# Tuning a minibinder against a nucleotidyltransferase domain protein

The target was a bacterial polymerase beta nucleotidyltransferase domain-containing protein.

Target sequence: MLGLSETELLTLRKVFTKFDAIEEVILFGSRAFGTHQKASDVDLAIKGKNIDLDTLAKLKYILEEETNLPYFFDVVIYDKISDKALKMAIDEGGIKIYMQEFKYA

Starting binder sequence: SLREIFSRFTERELIAAKFFYYGLKRFAREILRDYRKQGLEESPAYRNVYIAHSILSGIVRILRELIREKEAQ

Modelled complex:
Amino acid sequence: MLGLSETELLTLRKVFTKFDAIEEVILFGSRAFGTHQKASDVDLAIKGKNIDLDTLAKLKYILEEETNLPYFFDVVIYDKISDKALKMAIDEGGIKIYMQEFKYA
Amino acid sequence: SLREIFSRFTERELIAAKFFYYGLKRFAREILRDYRKQGLEESPAYRNVYIAHSILSGIVRILRELIREKEAQ
């Protein structure tokens, strides 16, 4: 489903757990919108507190270079998206693939 | 094992090997993307390159770990 195997999704989620700042990850783009084209990069919108470009660069590096996932990843910070049409597309057609577990304190 | 073979390399040799295998890994990823663009994700050729990419990923990981070990000395 989503053009990613269960094993590939688990690998993605394990990477996301390494980042305390990442609270939620939303898959968007061609994989989320059900197009027959599976050639696109994997498009991820991340939500959380104090997410900066250094976090994006580290996440992209780990996903592409430290796993065996054979995809290119495009990662955006949801709260910094200025393109209203893109934000609406994520809100309406994006699929939540990760949610950080609730923590007491 | 590959780890045993590589453990005999100097740090400089490990870095060179890592660069070489990283290049092959990235090339395999590009091939897989090109196959996906053609709708050939279910082909035996795609599956074979997918496996090769996984093997290359493991080699790069071993080399990265060994480089860290030598730098920690």

Nothing was measured in a lab: every structure and every outcome here was a computed prediction.

## Helix 2 along the target's Glu65 and Pro70

The first variant made Tyr22→Val in the binder's helix 2, where the tyrosine lay against the target's Glu65 and hydrogen-bonded to it. Predicted affinity was classed as improved, and this variant became the parent, the design on which further changes were made. Valine only grazed Glu65, while the binder's Arg64 gained contact with the target's Glu66. Removing the bulky ring may have let the helices settle more favorably, outweighing the lost hydrogen bond.

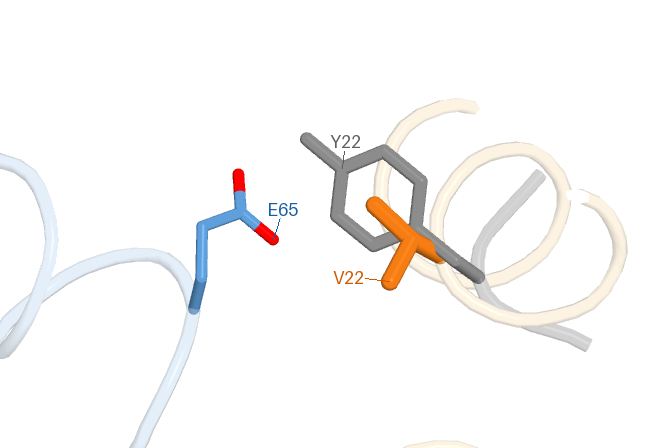
Tyr22→Val beside the target's Glu65, with the old side chain in gray, the new one in orange and target residues in blue. Dashes in these pictures mark polar contacts in a single prediction; only those that persist from model to model count as bonds in the text.

Next came Arg29→Met with Arg33→Asn, both in helix 2. Arg29 hydrogen-bonded to the backbone of the target's Glu64, formed a salt bridge with Glu65, and lay against Glu64, Pro70, Tyr71 and Phe72; Arg33 also rested on Phe72. Once these changes were made, the binder was predicted to grip far more loosely than the parent. No reliable bound arrangement emerged. Losing two positive charges near an acidic patch was a plausible cause, though neither change was isolated.

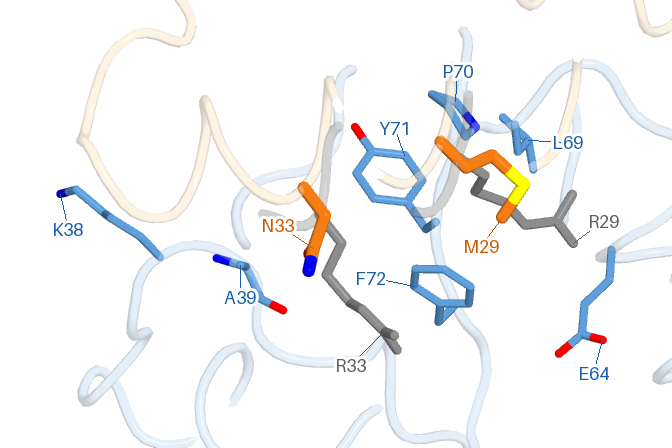
Arg29→Met and Arg33→Asn, with target residues including Glu64, Pro70, Tyr71 and Phe72.

Arg29→Phe was paired with Tyr50→Phe, at a helix 3 residue that hydrogen-bonded to the target's Glu8 and sat on Pro70. Introducing the pair gave a steep decline in predicted binding, and the binder could not be placed with confidence. Phenylalanine offers a surface for packing, but it cannot supply either original side chain's polar bonds, which may have been the trouble.

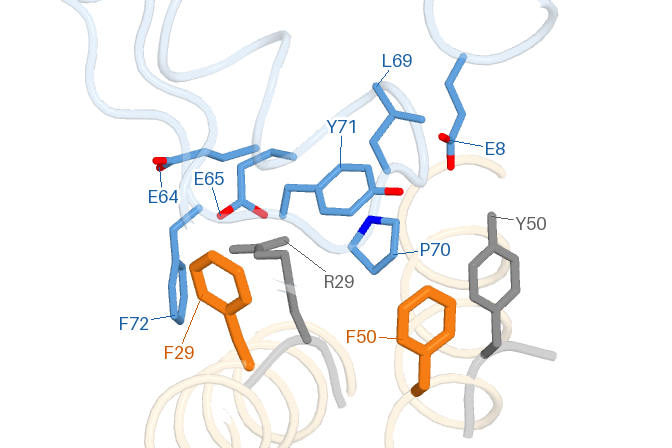
Arg29→Phe and Tyr50→Phe, with target residues including Glu8, Glu65 and Pro70.

## Around the target's Phe72

Glu30→His altered a helix 2 residue that leaned on the target's Phe72. The computed verdict for binding was essentially no change, so the parent stayed. Histidine leaned on the same ring, suggesting that this contact did not depend on a negative charge.

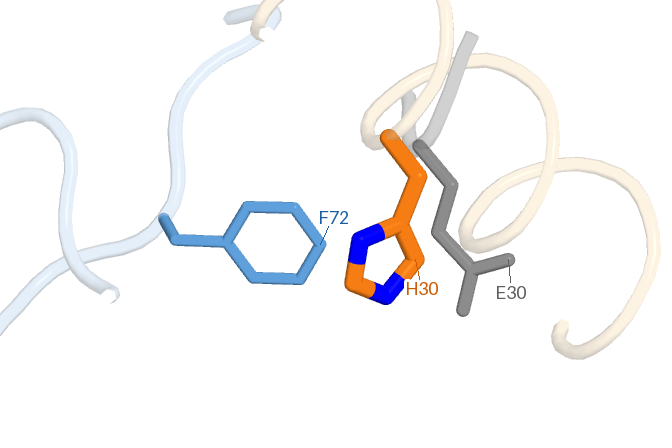
Glu30→His next to the target's Phe72.

One turn along, Arg33→Ile replaced another of the binder's contacts with Phe72. Predicted affinity fell into the compromised class, and the change was dropped. Isoleucine still reached the ring, but the binder's Arg29 and Glu30 both lost it, even as its Arg64 gained a hydrogen bond to the target's Glu65 backbone. The short, branched side chain seemed to disturb how its neighbors gathered around Phe72.

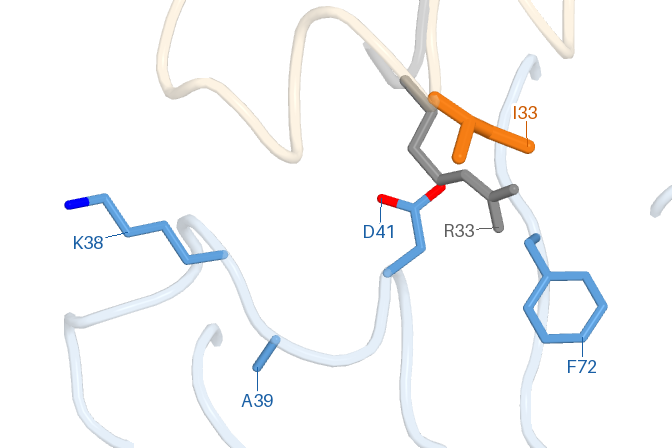
Arg33→Ile among the target's Lys38, Ala39, Asp41 and Phe72.

Another variant combined Arg26→Lys and Arg33→Asn. In the parent, Arg26 formed a salt bridge with the target's Glu65, and Arg33 touched Phe72. With both changes made, the binder was expected to hold the target more loosely than the parent did. Asn33 kept contact with Phe72 and the binder's Arg64 gained a hydrogen bond to the target's Tyr61, but Lys26 scarcely reached Glu65. The missing salt bridge may have contributed, as may the shorter, uncharged residue at 33.

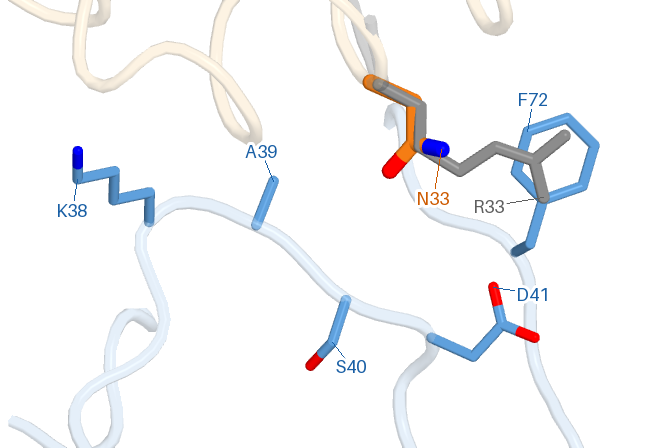
Arg33→Asn near the target's Lys38 to Asp41 and Phe72.

Arg26→Lys, Arg29→Gln and Tyr50→Val together replaced both arginines bridging to the target's Glu65 and the tyrosine touching its Glu8 and Pro70. Introducing them brought a large decline in modelled binding, with no dependable complex to inspect. Weaker charge pairing and reduced cover over Pro70 were both plausible reasons.

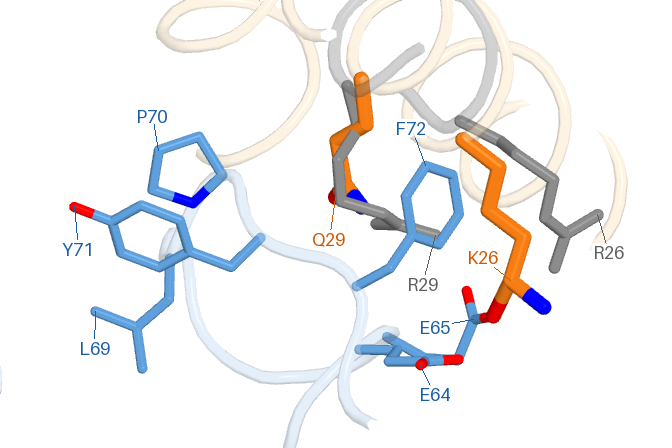
Arg29→Gln and Arg26→Lys, with target residues including Glu64, Glu65 and Phe72.

Glu30→Lys, at the contact with the target's Phe72, came with Glu41→Ser, at a binder loop position that had no lasting contact. The predicted verdict was no real change in binding, and neither was kept. Lys30 still lay on Phe72 and Ser41 stayed free, while the binder's Arg64 traded its contact with the target's Glu66 for a hydrogen bond to the Glu65 backbone. Position 30 apparently tolerated even a reversed charge.

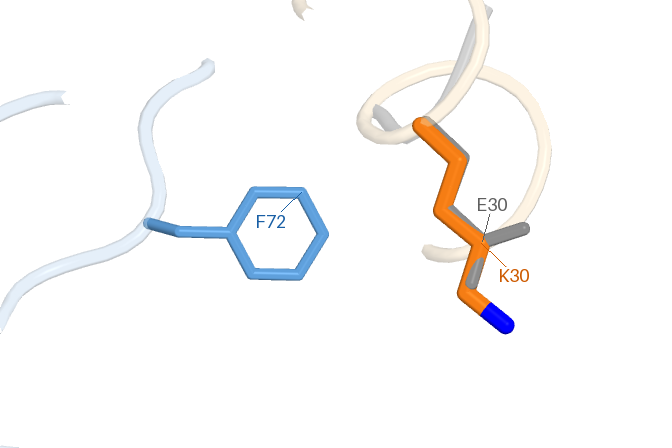
Glu30→Lys next to the target's Phe72.

Glu30→Tyr put a large aromatic residue at that same contact. Predicted affinity was classed as unaltered, and the parent stayed. Tyrosine met Phe72, and the binder's Arg36 and Glu41 picked up contacts with the target's Lys38, while its Tyr50 lost the hydrogen bond to the target's Glu8. An extra ring beside Phe72 seemed to offer no net advantage.

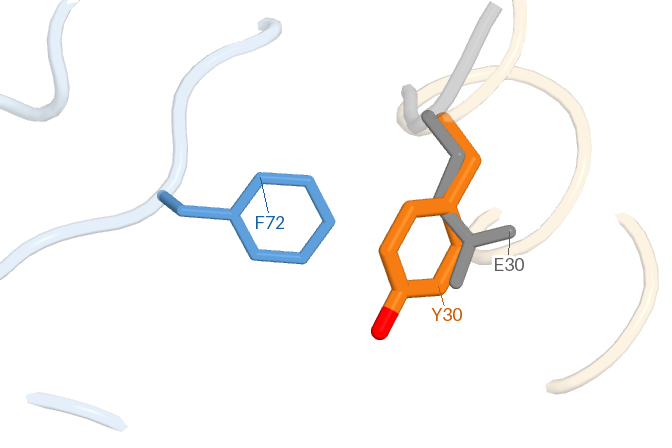
Glu30→Tyr next to the target's Phe72.

## The target's Asn68 to Phe72 stretch

Arg29→Lys was tried with His53→Trp. The arginine spanned the target's Glu64, Glu65 and Pro70 to Phe72, and the helix 3 histidine rested on Asn68 and Pro70. Once both were replaced, the predicted grip was far looser than the parent's, and no trustworthy binding geometry remained. Every variant replacing Arg29 had fared this way, hinting that its flat, multiply hydrogen-bonding guanidinium group mattered beyond its charge. Each carried other changes, however, and here tryptophan's bulk could also have been responsible.

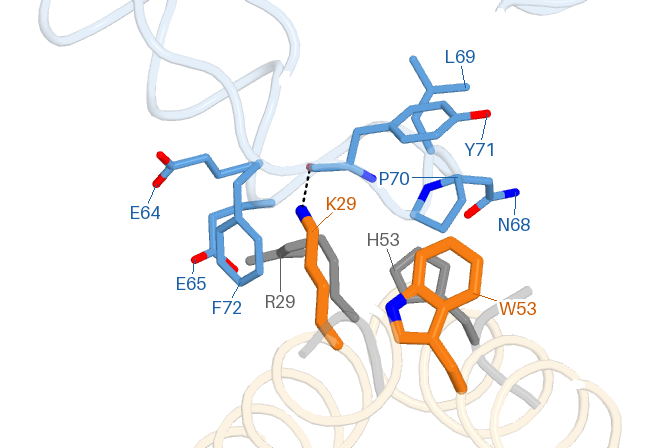
Arg29→Lys and His53→Trp, with target residues including Glu64, Glu65, Asn68 and Pro70.

Gly39→Gln changed a binder loop residue with no steady partner, while Tyr50→Met changed the contact with the target's Glu8 and Pro70. Introducing them gave no appreciable shift in predicted binding, so neither was carried forward. Gln39 remained unengaged, Met50 kept only the Pro70 contact, and the binder's Arg29 added a salt bridge to the target's Glu64. The Glu8 hydrogen bond therefore looked dispensable.

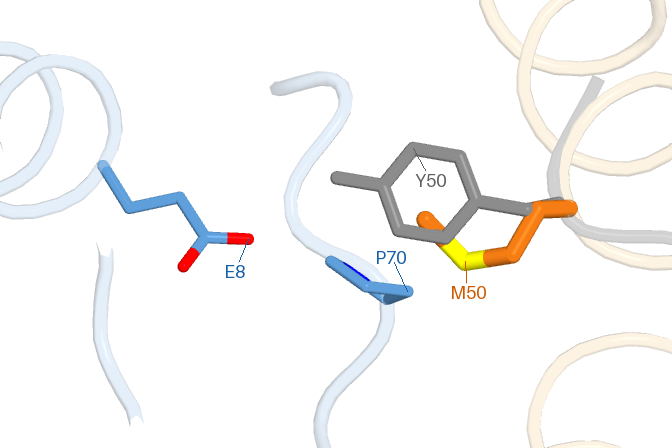
Tyr50→Met with the target's Glu8 and Pro70.

Arg36→Asn went in with Ser54→Phe. Arg36 hydrogen-bonded to the target's Pro70 backbone and lay on Tyr71, though close to the like-charged Arg31; Ser54 just brushed the target's Asn68. The computed verdict for binding was impairment. Asn36 touched the target's Ala39 instead, Phe54 pressed against Asn68, and the binder's Tyr50 lost its bond to Glu8. Any relief from charge repulsion probably failed to repay arginine's lost contacts, although the new ring may have cost something too.

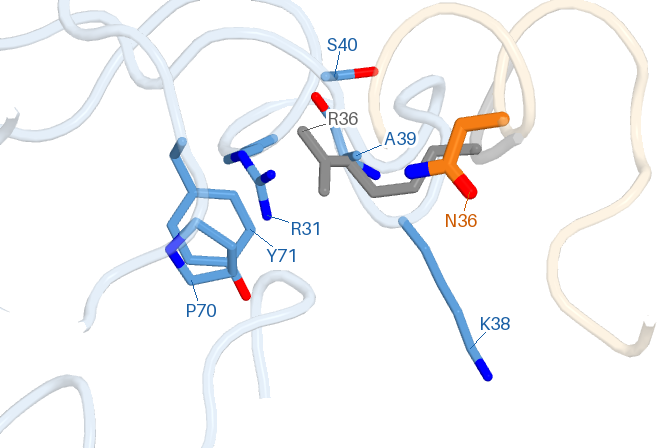
Arg36→Asn, with target residues including Arg31, Ala39, Pro70 and Tyr71.

Glu30→Met revisited the contact with the target's Phe72, alongside Val60→Leu at a helix 3 residue that hardly reached Glu65. The predicted affinity class was improved, and this variant became the parent. Met30 lay on Phe72, and Leu60 still only skimmed Glu65. Elsewhere the binder's Arg29 gained a salt bridge to Glu64 and its Ser57 a hydrogen bond to Asn68, while Tyr50 let go of Glu8. A flexible, nonpolar methionine plausibly suited the ring, but its share could not be separated from leucine's.

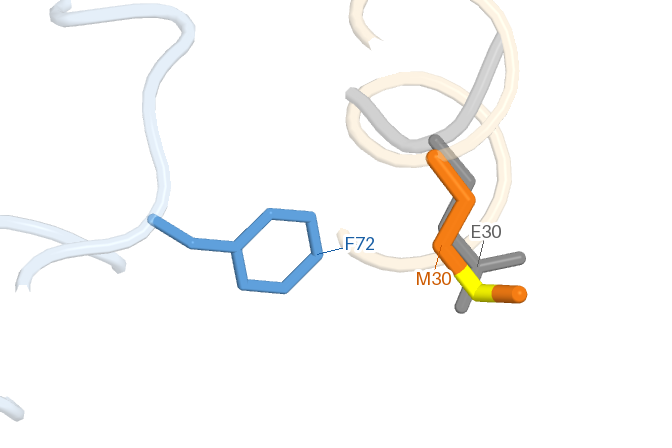
Glu30→Met next to the target's Phe72.

## The flanks near the target's Lys38 and Glu65

Lys18→Arg, Lys37→Glu and Arg61→Lys were made together. Lys18 grazed the target's Tyr61, Lys37 sat on its Ala39, and the binder's Arg61 had no stable contact. With these in place, the binder was predicted to grip more tightly than the parent, and all three were carried forward. Arg18 and Lys61 behaved like their predecessors, while Glu37 lightly touched the target's Gln37 and Lys38. The binder's His53 and Ser54 both gained hydrogen bonds to the target's Asn68. A negative charge near Lys38 may have helped, though the changed residues' own contacts explained little.

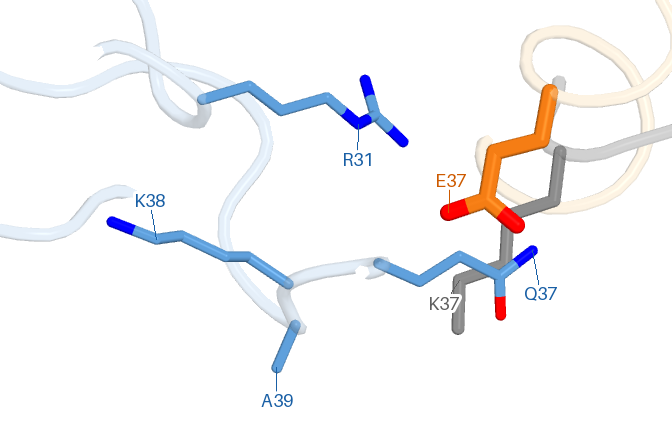
Lys37→Glu with the target's Arg31, Gln37, Lys38 and Ala39.

Then came Arg33→Tyr with Ser57→Ile. In this parent, Arg33 hydrogen-bonded to the target's Ala39 backbone and lay against Ala39, Asp41 and Phe72, while Ser57 touched and hydrogen-bonded to Asn68. Introducing the pair produced a sharp decline in predicted binding and left the binder's placement uncertain. Isoleucine's side chain cannot hydrogen-bond and tyrosine lacks arginine's charge, so two polar attachments may have failed at once.

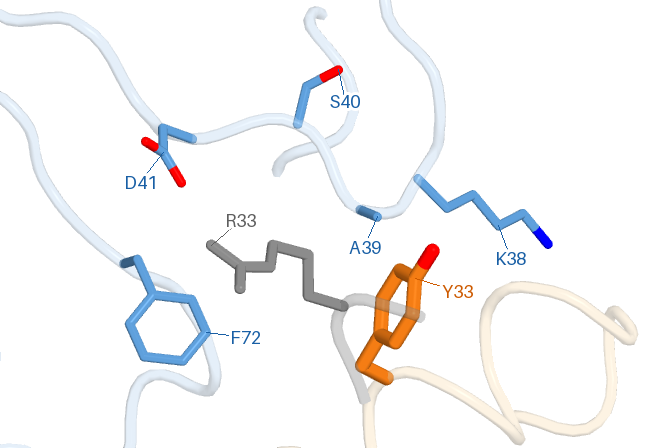
Arg33→Tyr near the target's Lys38 to Asp41 and Phe72.

Lys25→Arg was combined with Arg64→Gln. Lys25 hydrogen-bonded to the backbone of the target's Glu64, Glu65 and Thr67, and the binder's Arg64 rested on Glu66. The modelled verdict for binding was severe impairment. Arg25 kept the Glu65 backbone bond, added a salt bridge there and bonded to Asn68, but Gln64 made no steady contact. The binder's Val22 also came off Glu65, and its His53 and Ser54 lost their bonds to Asn68. Lysine's compact ammonium group probably fitted the cluster of backbone carbonyls better, though losing Arg64 could also have mattered.

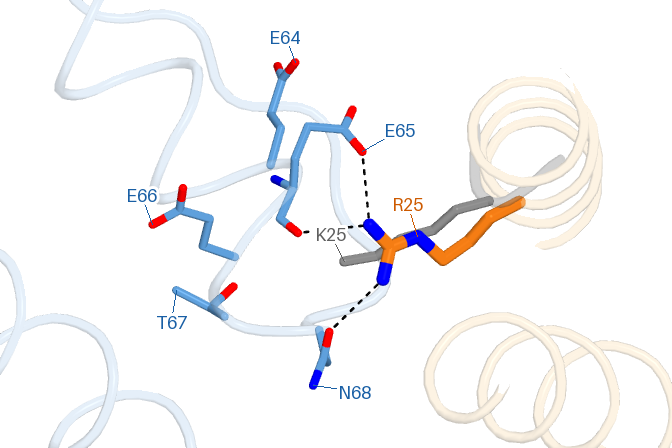
Lys25→Arg along the target's Glu64 to Asn68.

Phe19→Ala in helix 2 and Glu41→Asp in the loop changed two binder residues without a lasting target contact. Predicted affinity was classed as improved, making this the parent. Ala19 remained uninvolved, but the binder's Asp41 formed a salt bridge with the target's Lys38. The shorter acid may have held its charge in a better position, although an indirect effect of Ala19 could not be excluded.

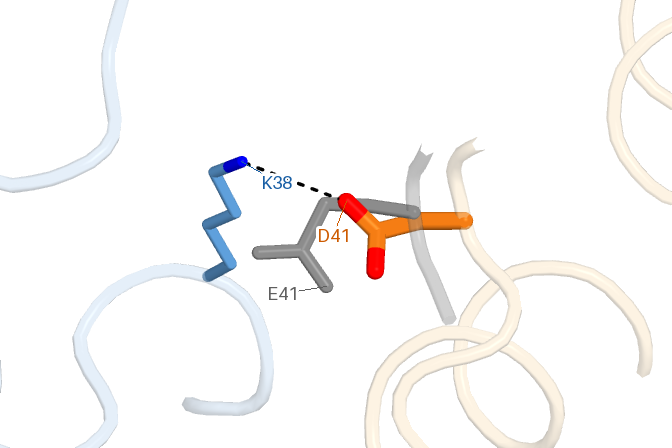
The binder's Glu41→Asp beside the target's Lys38.

Val22→Leu and Arg26→Gln both faced the target's Glu65: valine lay against it, and arginine formed a salt bridge with it while also touching Phe72. Once they were made, the binder was expected to grip far more loosely than the parent, which was retained. Leu22 still met Glu65, but Gln26 lost the bridge and only skimmed Phe72. Among smaller rearrangements, the binder's Lys25, Arg33 and Asp41 gained packing contacts and its Ser57 lost one with the target's Asn68. The missing bridge seemed the likeliest cause, in keeping with the Arg26→Lys variants, though position 26 was never changed alone.

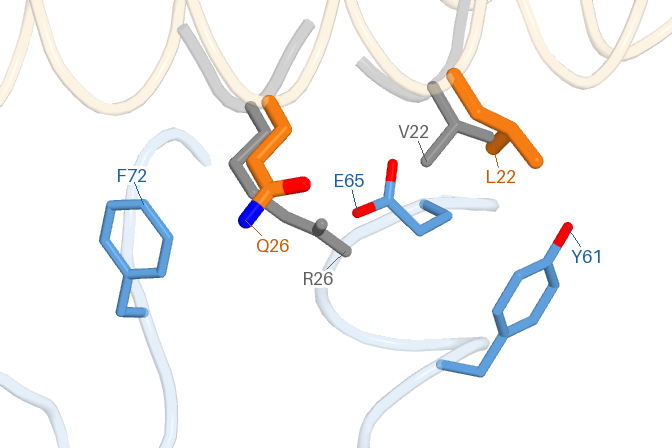
Val22→Leu and Arg26→Gln with the target's Tyr61, Glu65 and Phe72.

## The whole interface

The best design carried Lys18→Arg, Phe19→Ala, Tyr22→Val, Glu30→Met, Lys37→Glu, Glu41→Asp, Val60→Leu and Arg61→Lys. It was predicted to bind far better than the starting design, with a confidently modelled interface.

Final binder sequence: SLREIFSRFTERELIAARAFYVGLKRFARMILRDYREQGLDESPAYRNVYIAHSILSGILKILRELIREKEAQ

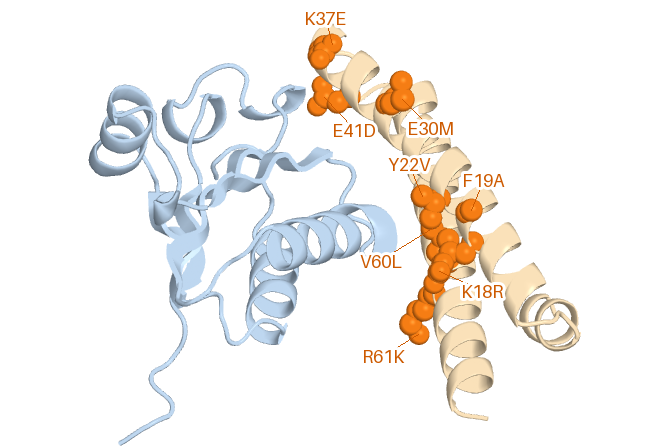
The final complex, with the target in pale blue, the binder in pale orange and side chains that differ from the start as orange spheres.

The predictions favored a positively charged face on binder helix 2. Lys25 bonded to the target's backbone at Glu64, Glu65 and Thr67, while Arg26, Arg29 and Arg33 paired with the target's acidic Glu64, Glu65 and Asp41 between them and gathered around Phe72. Arg36 held the target's Lys38 and Pro70 backbones despite the nearby Arg31. On helix 3, the favored arrangement had polar His53, Ser54 and Ser57 bonding to the target's Asn68, tyrosine or methionine at 50 covering Pro70, and Arg64 pairing with Glu66.

Around that core, the predictions preferred valine to tyrosine at binder position 22, and favored designs with acidic residues at 37 and 41, near the target's Lys38. Position 30 accepted varied side chains against Phe72, with methionine in the best design. They argued against replacing the basic residues at 25, 26, 29, 33 and 36, even by swapping lysine and arginine, and against bulky nonpolar residues around Asn68. Of those warnings, only the one for Arg33 was backed by a change made alone; the rest were inferred from combined changes.